Biochemist: What is the target?

Structural biologist: Phosphopantetheine adenylyltransferase from Bacillota, an enzyme of coenzyme A biosynthesis.

Biochemist: Here is its sequence: MHNKCVFAGTFDPPTAGHEKVVSVCLKMFDEVVVAVMTNGGKTPLLTVEERLSLLNKLYAGESRVKVISFGGAAVDLLERENTVFYVRGVRNTVDFEYENLDRFASKKLKKDMVTIYIPAEQEDLHISSTLVRNSVKFGKDFKGLVPAKIAEDLAAILKNK

And the starting nanobody, numbered sequentially: QVQLVESGGGLVQPGGSLRLSCVASGFTFDDGFNNWFRQAPGKEREFVAGVDTIINLTYYADSVKGRFTVSRDDAKNTVYLQMNSLKPEDTGVYYCKRKDYYSSKTLWGQGTQVTVSS

Predicted structure:
């Protein structure tokens, strides 16, 4: 088992799907860097601070998970973390095709980059941050879509918005 | 010369209480995560409780929930761990950990011994 991987995403909010990807990464790597990537294109549901607080709570008891925020490109993050291993979750062939286009572009900038795709389990195919955000928007229960340890905290944060 | 110093440990009987303090010097408790860990002899260091200074989330390991309370006093640059209803299994060295929000740098204190026995 070697070194370190980077699992990057917006985590807006963190989901049970993200939690599963991290659990798979922990079987493969000594350390998992969970990186909240900043995004200039959308108004987020949660601030970067709120996302970091939820993720830090979720992984407070797991010393092999390092939670950070990062504002640059994925290849720059890999250089900073001194690793070649970049992890993404995929739920379907559409996700894969989209992620693979990004991989091609990134590999031109960092040729030693290794991208690992972790497929969602069959029972989790419906889970996404978009589904959570839409559930919130329409006043629907989202607790089954997010990690249990942070579901009540997320509800409390959203009530104050 | 940035450091964390824990204090307040000692010997206490089962059912007793202790309050641990973690005092920061060379920095303030702005924008960060302040966690308490403990280590029993022969075991790995385990998470106990924490608080972030951004949205005031507090969080606890299941083994201490309802018995321990984390709090802070920003004027004194101090984080506290109030430990009530102490059990022999709470025995160990208690460490304060600070994780800086933006840099992700971590800082550990030296630890304070807590012993719960009759």
């Amino acid at each position: 088992m070697h070194n370190k991987c980077v699992f990057a995403g917006t985590f807006d909010p963190p989901t049970a799907g993200h939690e599963k990807v991290v659990s798979v990464c922990l079987k493969m790597f000594d350390e998992v860097v969970v990186a909240v990537m900043t995004n200039g294109g959308k108004t987020p549901l949660l601030t970067v601070e709120e996302r970091l607080s939820l993720l830090n709570k979720l992984y407070a008891g797991e010393s092999r998970v390092k939670v950070i925020s990062f504002g640059g490109a994925a290849v720059d993050l890999l250089e900073r973390e001194n690793t070649v291993f970049y992890v993404r979750g995929v739920r379907n062939t559409v996700d894969f095709e989209y992620e693979n286009l990004d991989r091609f572009a990134s590999k031109k900038l960092k040729k030693d980059m290794v991208t690992i795709y972790i497929p969602a389990e069959q029972e989790d195919l419906h889970i996404s941050s978009t589904l959570v955000r839409n559930s919130v928007k329409f006043g629907k229960d989202f607790k089954g879509l997010v990690p249990a340890k942070i579901a009540e905290d997320l509800a409390a944060i959203l009530k104050n918005k | 010369q940035v450091q964390l110093v824990e204090s307040g440990g000692g010997l206490v009987q089962p059912g007793g209480s202790l309050r641990l303090s973690c005092v920061a010097s060379g920095f303030t408790f702005d924008d960060g995560f302040n966690n308490w860990f403990r280590q029993a002899p022969g075991k790995e260091r385990e998470f106990v409780a924490g608080v972030d200074t951004i949205i005031n989330l507090t969080y606890y390991a299941d083994s201490v929930k309802g018995r321990f309370t984390v709090s802070r006093d920003d004027a004194k640059n101090t984080v506290y761990l109030q430990m009530n209803s102490l059990k022999p299994e709470d025995t160990g060295v208690y460490y304060c950990k600070r994780k800086d929000y933006y840099s992700s740098k971590t800082l550990w204190g030296q630890g304070t011994q807590v012993t719960v026995s009759s």

Where is the site?

Structural biologist: It centres on the target helix bearing E49, L52, S53, N56 and K57, flanked by the A60–G61 loop, the V67–S69 strand and helical D153 and I157. The structures and all effects on binding come from a prediction model's assessment of the interface, not from measurement.

Biochemist: What do the nanobody mutations F33S, I55L and Y101L do?

Structural biologist: Predicted affinity increases greatly, making this the baseline. In CDR1, S33 gives up the ring's contacts with target S53 and N56. In CDR2, L55 keeps target S53 and I157 and adds E50. In CDR3, L101 still meets target E49 and L52 but loses a hydrogen bond. Shedding bulky rings may ease the fit, though no mutation is isolated.

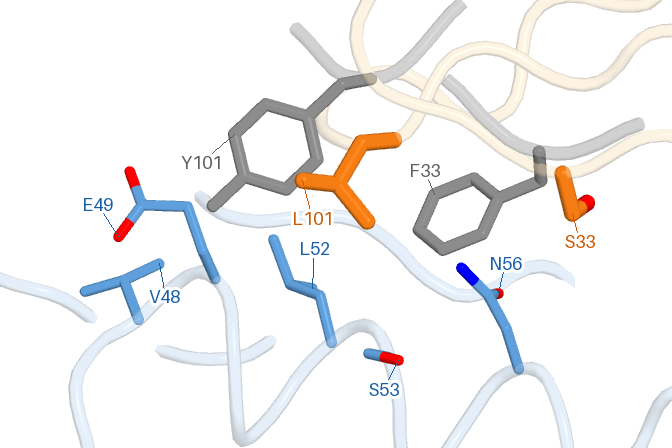
Y101L and F33S near target E49, L52, S53 and N56, with old side chains gray, new ones orange and target residues blue. Each close-up shows one of several predicted models, with close polar atoms joined by dashes; the text counts only contacts that most of the models share.

Biochemist: And D52M, I54Y, L57N and Y102L?

Structural biologist: The mutant ranks far lower and cannot be placed reliably. Methionine cannot reproduce D52's hydrogen bond to target S53, nor leucine Y102's to target E49, which may contribute.

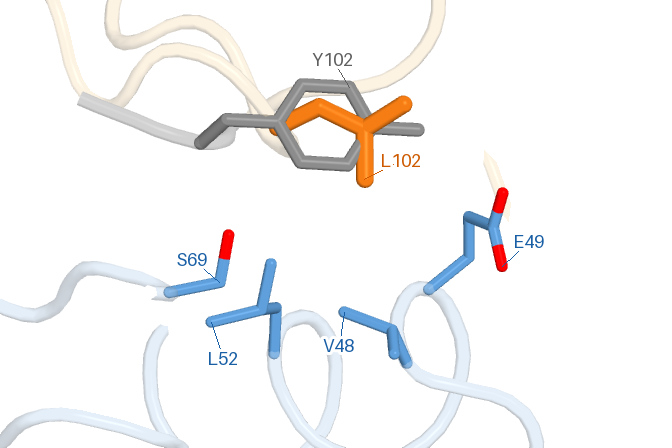
Y102L beside target E49, L52 and S69.

Biochemist: How about I54V with K105D?

Structural biologist: The pair is predicted to improve binding and carries forward. The smaller V54 touches target S53 as well as E49, and the nanobody's K99 gains a hydrogen bond to the backbone of target V67. Position 105 has no lasting contact either way, although its charge reversal could matter.

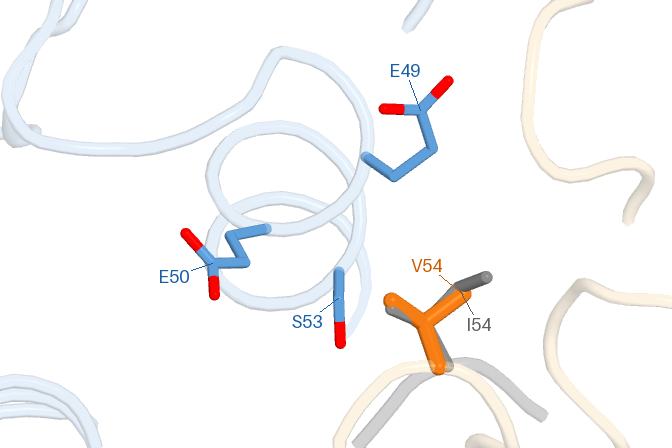
I54V beside target E49, E50 and S53.

Biochemist: What about D52G, T58S and S104H?

Structural biologist: They are predicted to be very damaging, and the placement becomes uncertain. T58 only grazes target K57, and S104 rests on target K66. Glycine removes D52's bond to target S53, a plausible cause.

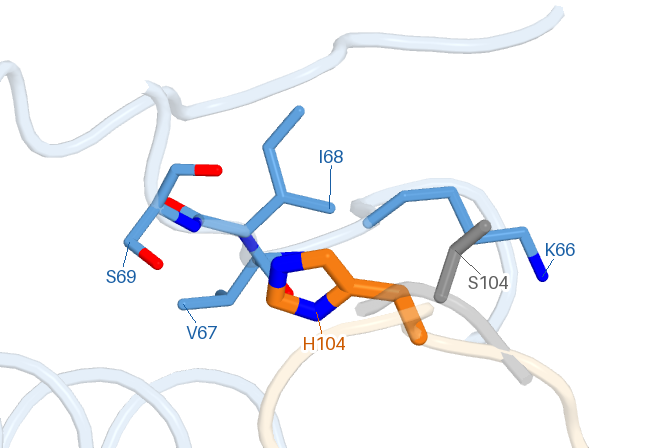
S104H, overlaid on the earlier pose, near target K66 to S69.

Biochemist: T58D and K99Y?

Structural biologist: Predicted affinity decreases sharply, and the nanobody shifts. D58 finds no partner. Y99 keeps the bond to target V67 and trades target N56 for L52, while the nanobody's Y102 loses its bond to target E49 and its contact with L52. Those losses may outweigh the gain.

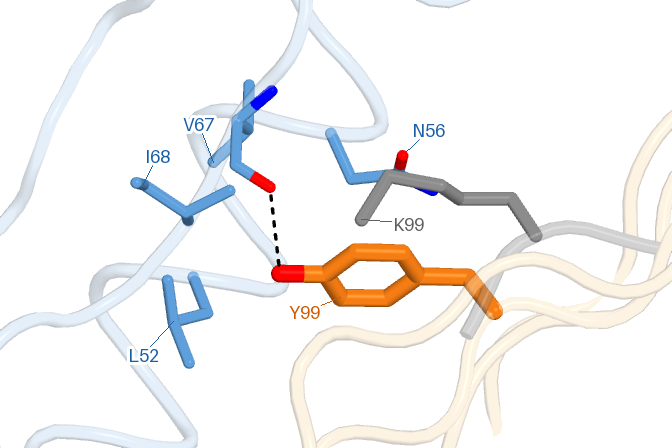
K99Y among target L52, N56 and V67.

Biochemist: V54I and L57S?

Structural biologist: They are predicted to be tolerated, with no gain, so the baseline stays. I54 adds target E50, and S57 hydrogen-bonds to target K57 and D153 where leucine merely leaned on them. A hydroxyl suits those charged neighbours, but the nanobody's L55 loses target E50 and I157 while gaining K57 and D153, perhaps an even exchange.

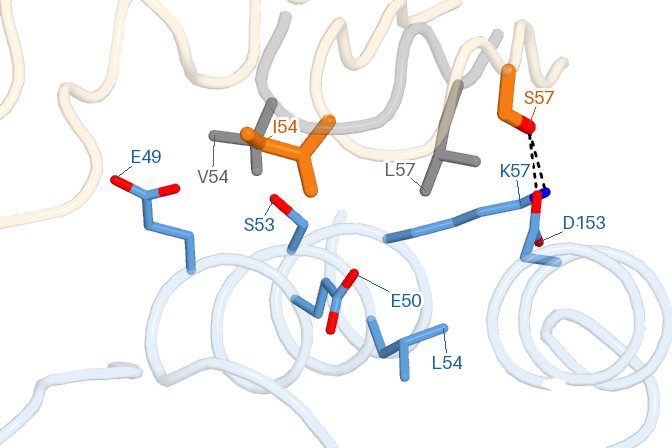
V54I and L57S near target E49, E50, K57 and D153.

Biochemist: What if those positions take V54T and L57Y?

Structural biologist: That is a much poorer predicted binder, with no dependable arrangement. Threonine adds polarity where valine meets target E49 and S53, and tyrosine may be too large beside target K57 and D153.

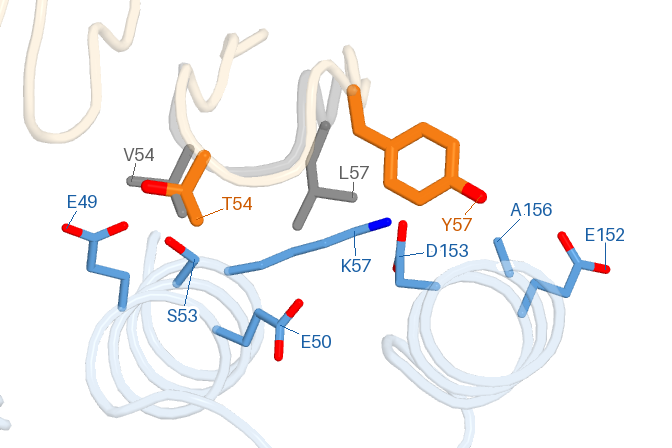
L57Y and V54T near target E49, S53, K57 and D153.

Biochemist: S33N, L55Y and S103I?

Structural biologist: These are predicted to impair binding severely, leaving the pose unresolved. Both serines are peripheral, whereas the nanobody's L55 nestles among target E50, S53, L54 and I157, where a ring may not fit.

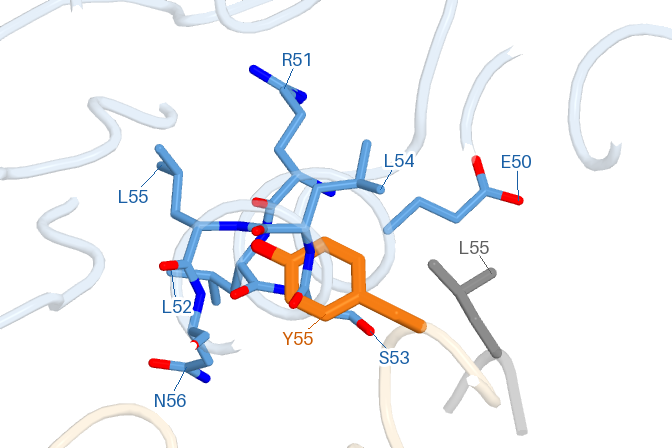
L55Y, overlaid on the earlier pose, near target E50, S53 and L54.

Biochemist: How do L57S, K99F, L101S and Y102R fare?

Structural biologist: They are predicted to be advantageous and become the baseline. The nanobody shifts, and F99 lies against target L52, a natural hydrophobic pairing, in place of lysine's contacts with N56 and V67. S101 and R102 let go of the target, and S57 only brushes it. The nanobody's L55 exchanges target E50 and I157 for K57 and D153, while V54 picks up E50. With so much lost, the contacts do not fully explain the gain.

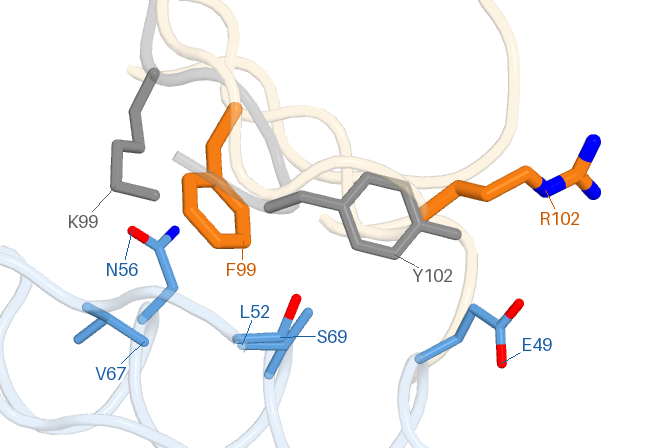
K99F and Y102R near target E49, L52, N56 and V67.

Biochemist: V54I, S101L and S103L?

Structural biologist: This mutant ranks lower. I54 keeps valine's partners, L101 reaches target E49, and L103's backbone bonds to target R80. The added contacts leave the decline unexplained.

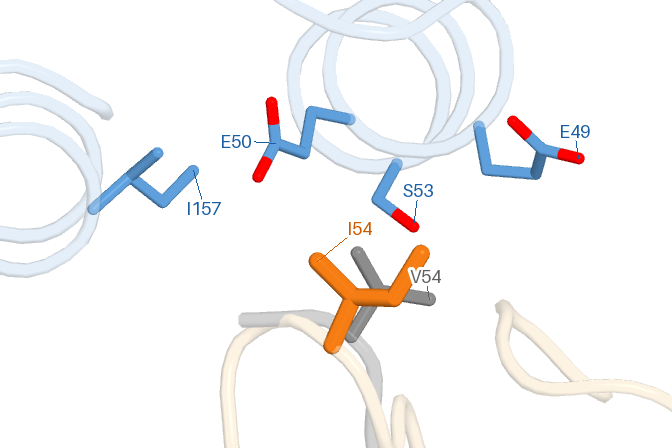
V54I beside target E49, E50 and S53.

Biochemist: S101I with R102Y?

Structural biologist: Predicted affinity decreases steeply. Both new residues touch target E49, and I101 also meets L52, but the nanobody's F99 loses that leucine. I101 may displace a more useful contact.

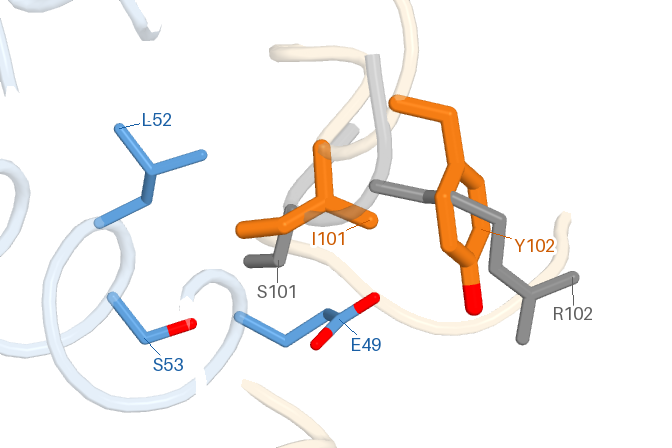
S101I and R102Y near target E49, L52 and S53.

Biochemist: S33Q, L55R, F99I and S101A?

Structural biologist: They give a poorer predicted binder in a shifted pose. Q33 reaches target N56, but R55 loses target L54, K57 and D153. I99 moves to target K66, leaving L52 to A101. The shift also brings the nanobody's D31 near target E49, where like charges may repel.

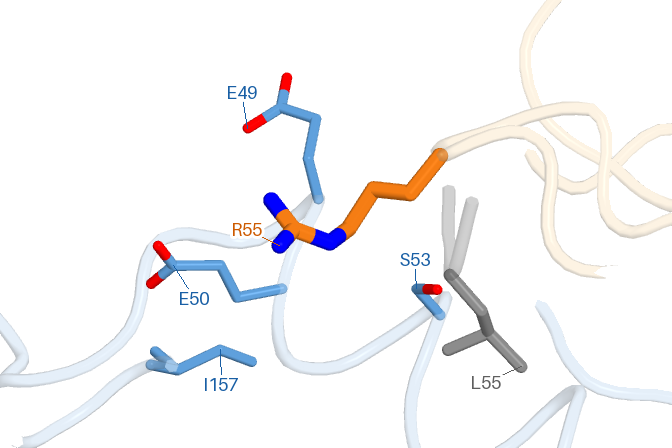
L55R near target E49, E50 and S53, with the old binder overlaid on the new pose.

Biochemist: V54R, L55I, S101H and S104T?

Structural biologist: The mutant ranks far lower. R54 retains valine's partners, I55 adds target I157, H101 meets target L52 and S53, and T104 touches target I68. The contacts offer no clear reason, though arginine and histidine might crowd the helix.

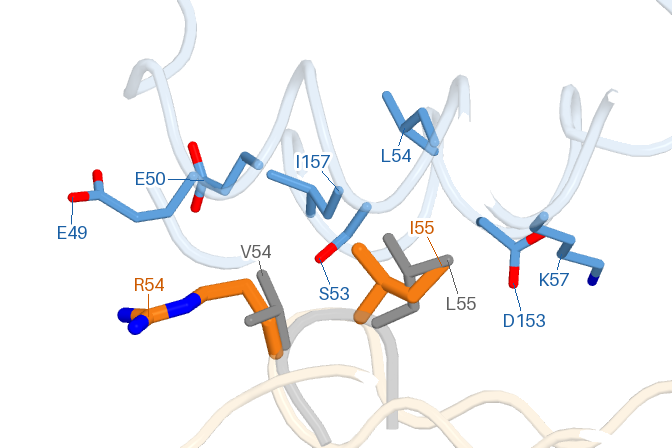
L55I and V54R near target E49, E50, S53 and I157.

Biochemist: N35G and S104T?

Structural biologist: Predicted affinity is essentially unchanged, and the baseline stands. Both positions lose only faint contacts. The pose shifts and F99 leaves target L52, perhaps offset by the nanobody's D105 forming a salt bridge with target R80 and by new CDR3 contacts with target V48 and I68.

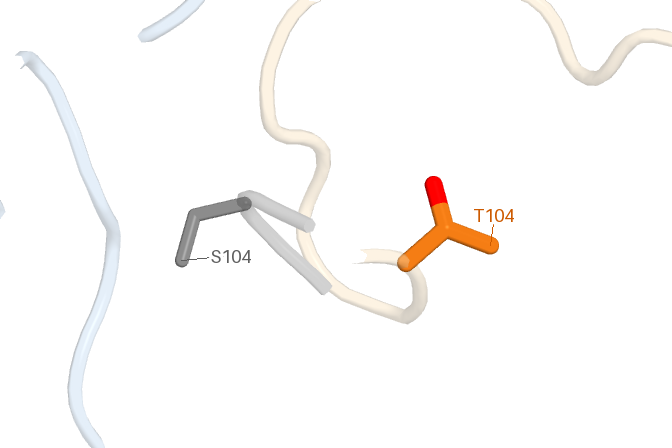
S104T, with the old binder overlaid on the new pose and no target residue close enough to draw.

Biochemist: L55Y, F99L and S104L?

Structural biologist: They are predicted to impair binding greatly, and no convincing complex emerges. Tyrosine again replaces a well-surrounded leucine, and L99 may cover target L52 less well than phenylalanine.

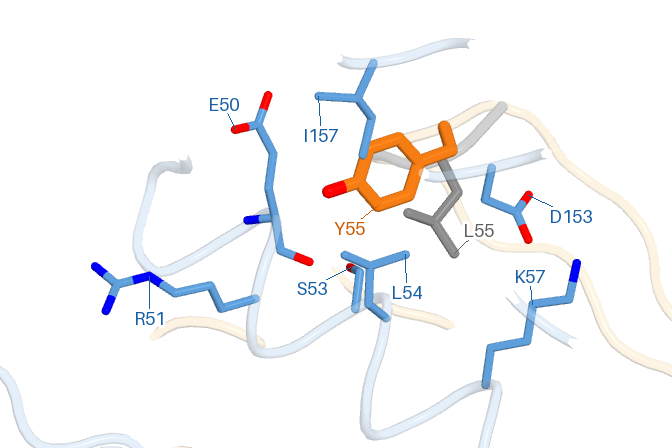
L55Y, overlaid on the earlier pose, near target S53, L54, K57 and D153.

Biochemist: N35G, D52T and F99L?

Structural biologist: Predicted affinity decreases markedly, with no trustworthy placement. N35G is tolerated alongside S104T, so suspicion falls on altering D52's bond to target S53, F99's contact with target L52, or both.

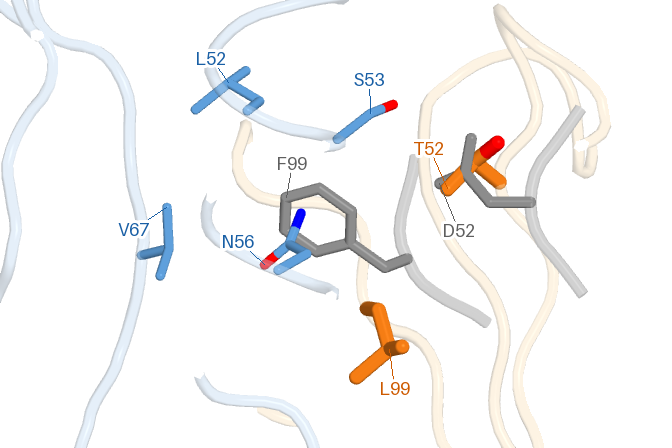
F99L and D52T near target L52, S53 and N56.

Biochemist: V54I, R102S and S104T?

Structural biologist: The mutant ranks about level and is not kept. I54 has valine's partners, and position 102 stays free. T104 hydrogen-bonds to target R80 and the nanobody's D105 forms a salt bridge with it, but exposed polar pairs often gain little over contact with water.

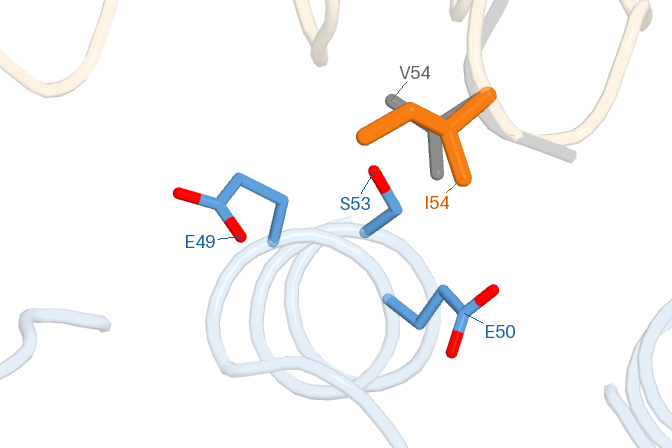
V54I next to target E49, E50 and S53.

Biochemist: Which design is best overall?

Structural biologist: The one carrying F33S, I54V, I55L, L57S, K99F, Y101S, Y102R and K105D. It ranks far higher than the start and has a confidently predicted interface: QVQLVESGGGLVQPGGSLRLSCVASGFTFDDGSNNWFRQAPGKEREFVAGVDTVLNSTYYADSVKGRFTVSRDDAKNTVYLQMNSLKPEDTGVYYCKRFDSRSSDTLWGQGTQVTVSS

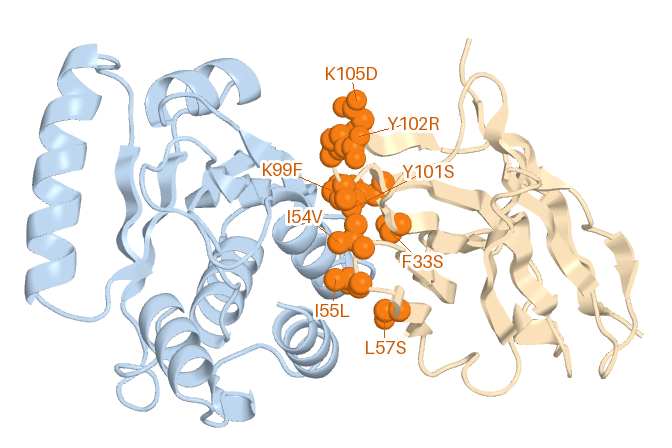
The final complex, with the target pale blue, the binder pale orange and side chains that differ from the start as orange spheres.

Biochemist: So what does this target want from a binder?

Structural biologist: The predictions favor a compact CDR2 against the helix: aspartate at nanobody position 52 bonding to target S53, valine or isoleucine at 54 over target E49 and E50, and leucine at 55 among target S53, L54, K57 and D153. The nanobody's F99 covers target L52, while its F47 and Y59, never varied, rest around target A60. Serine suffices at nanobody positions 33, 57 and 101.

The predictions disfavor replacing D52, large side chains at 54, tyrosine at 55 or 57, leucine at 99 and, with F99 present, enlarging 101. Extra contacts with target R80 bring no predicted gain. Every mutant combines mutations, so each preference is an inference.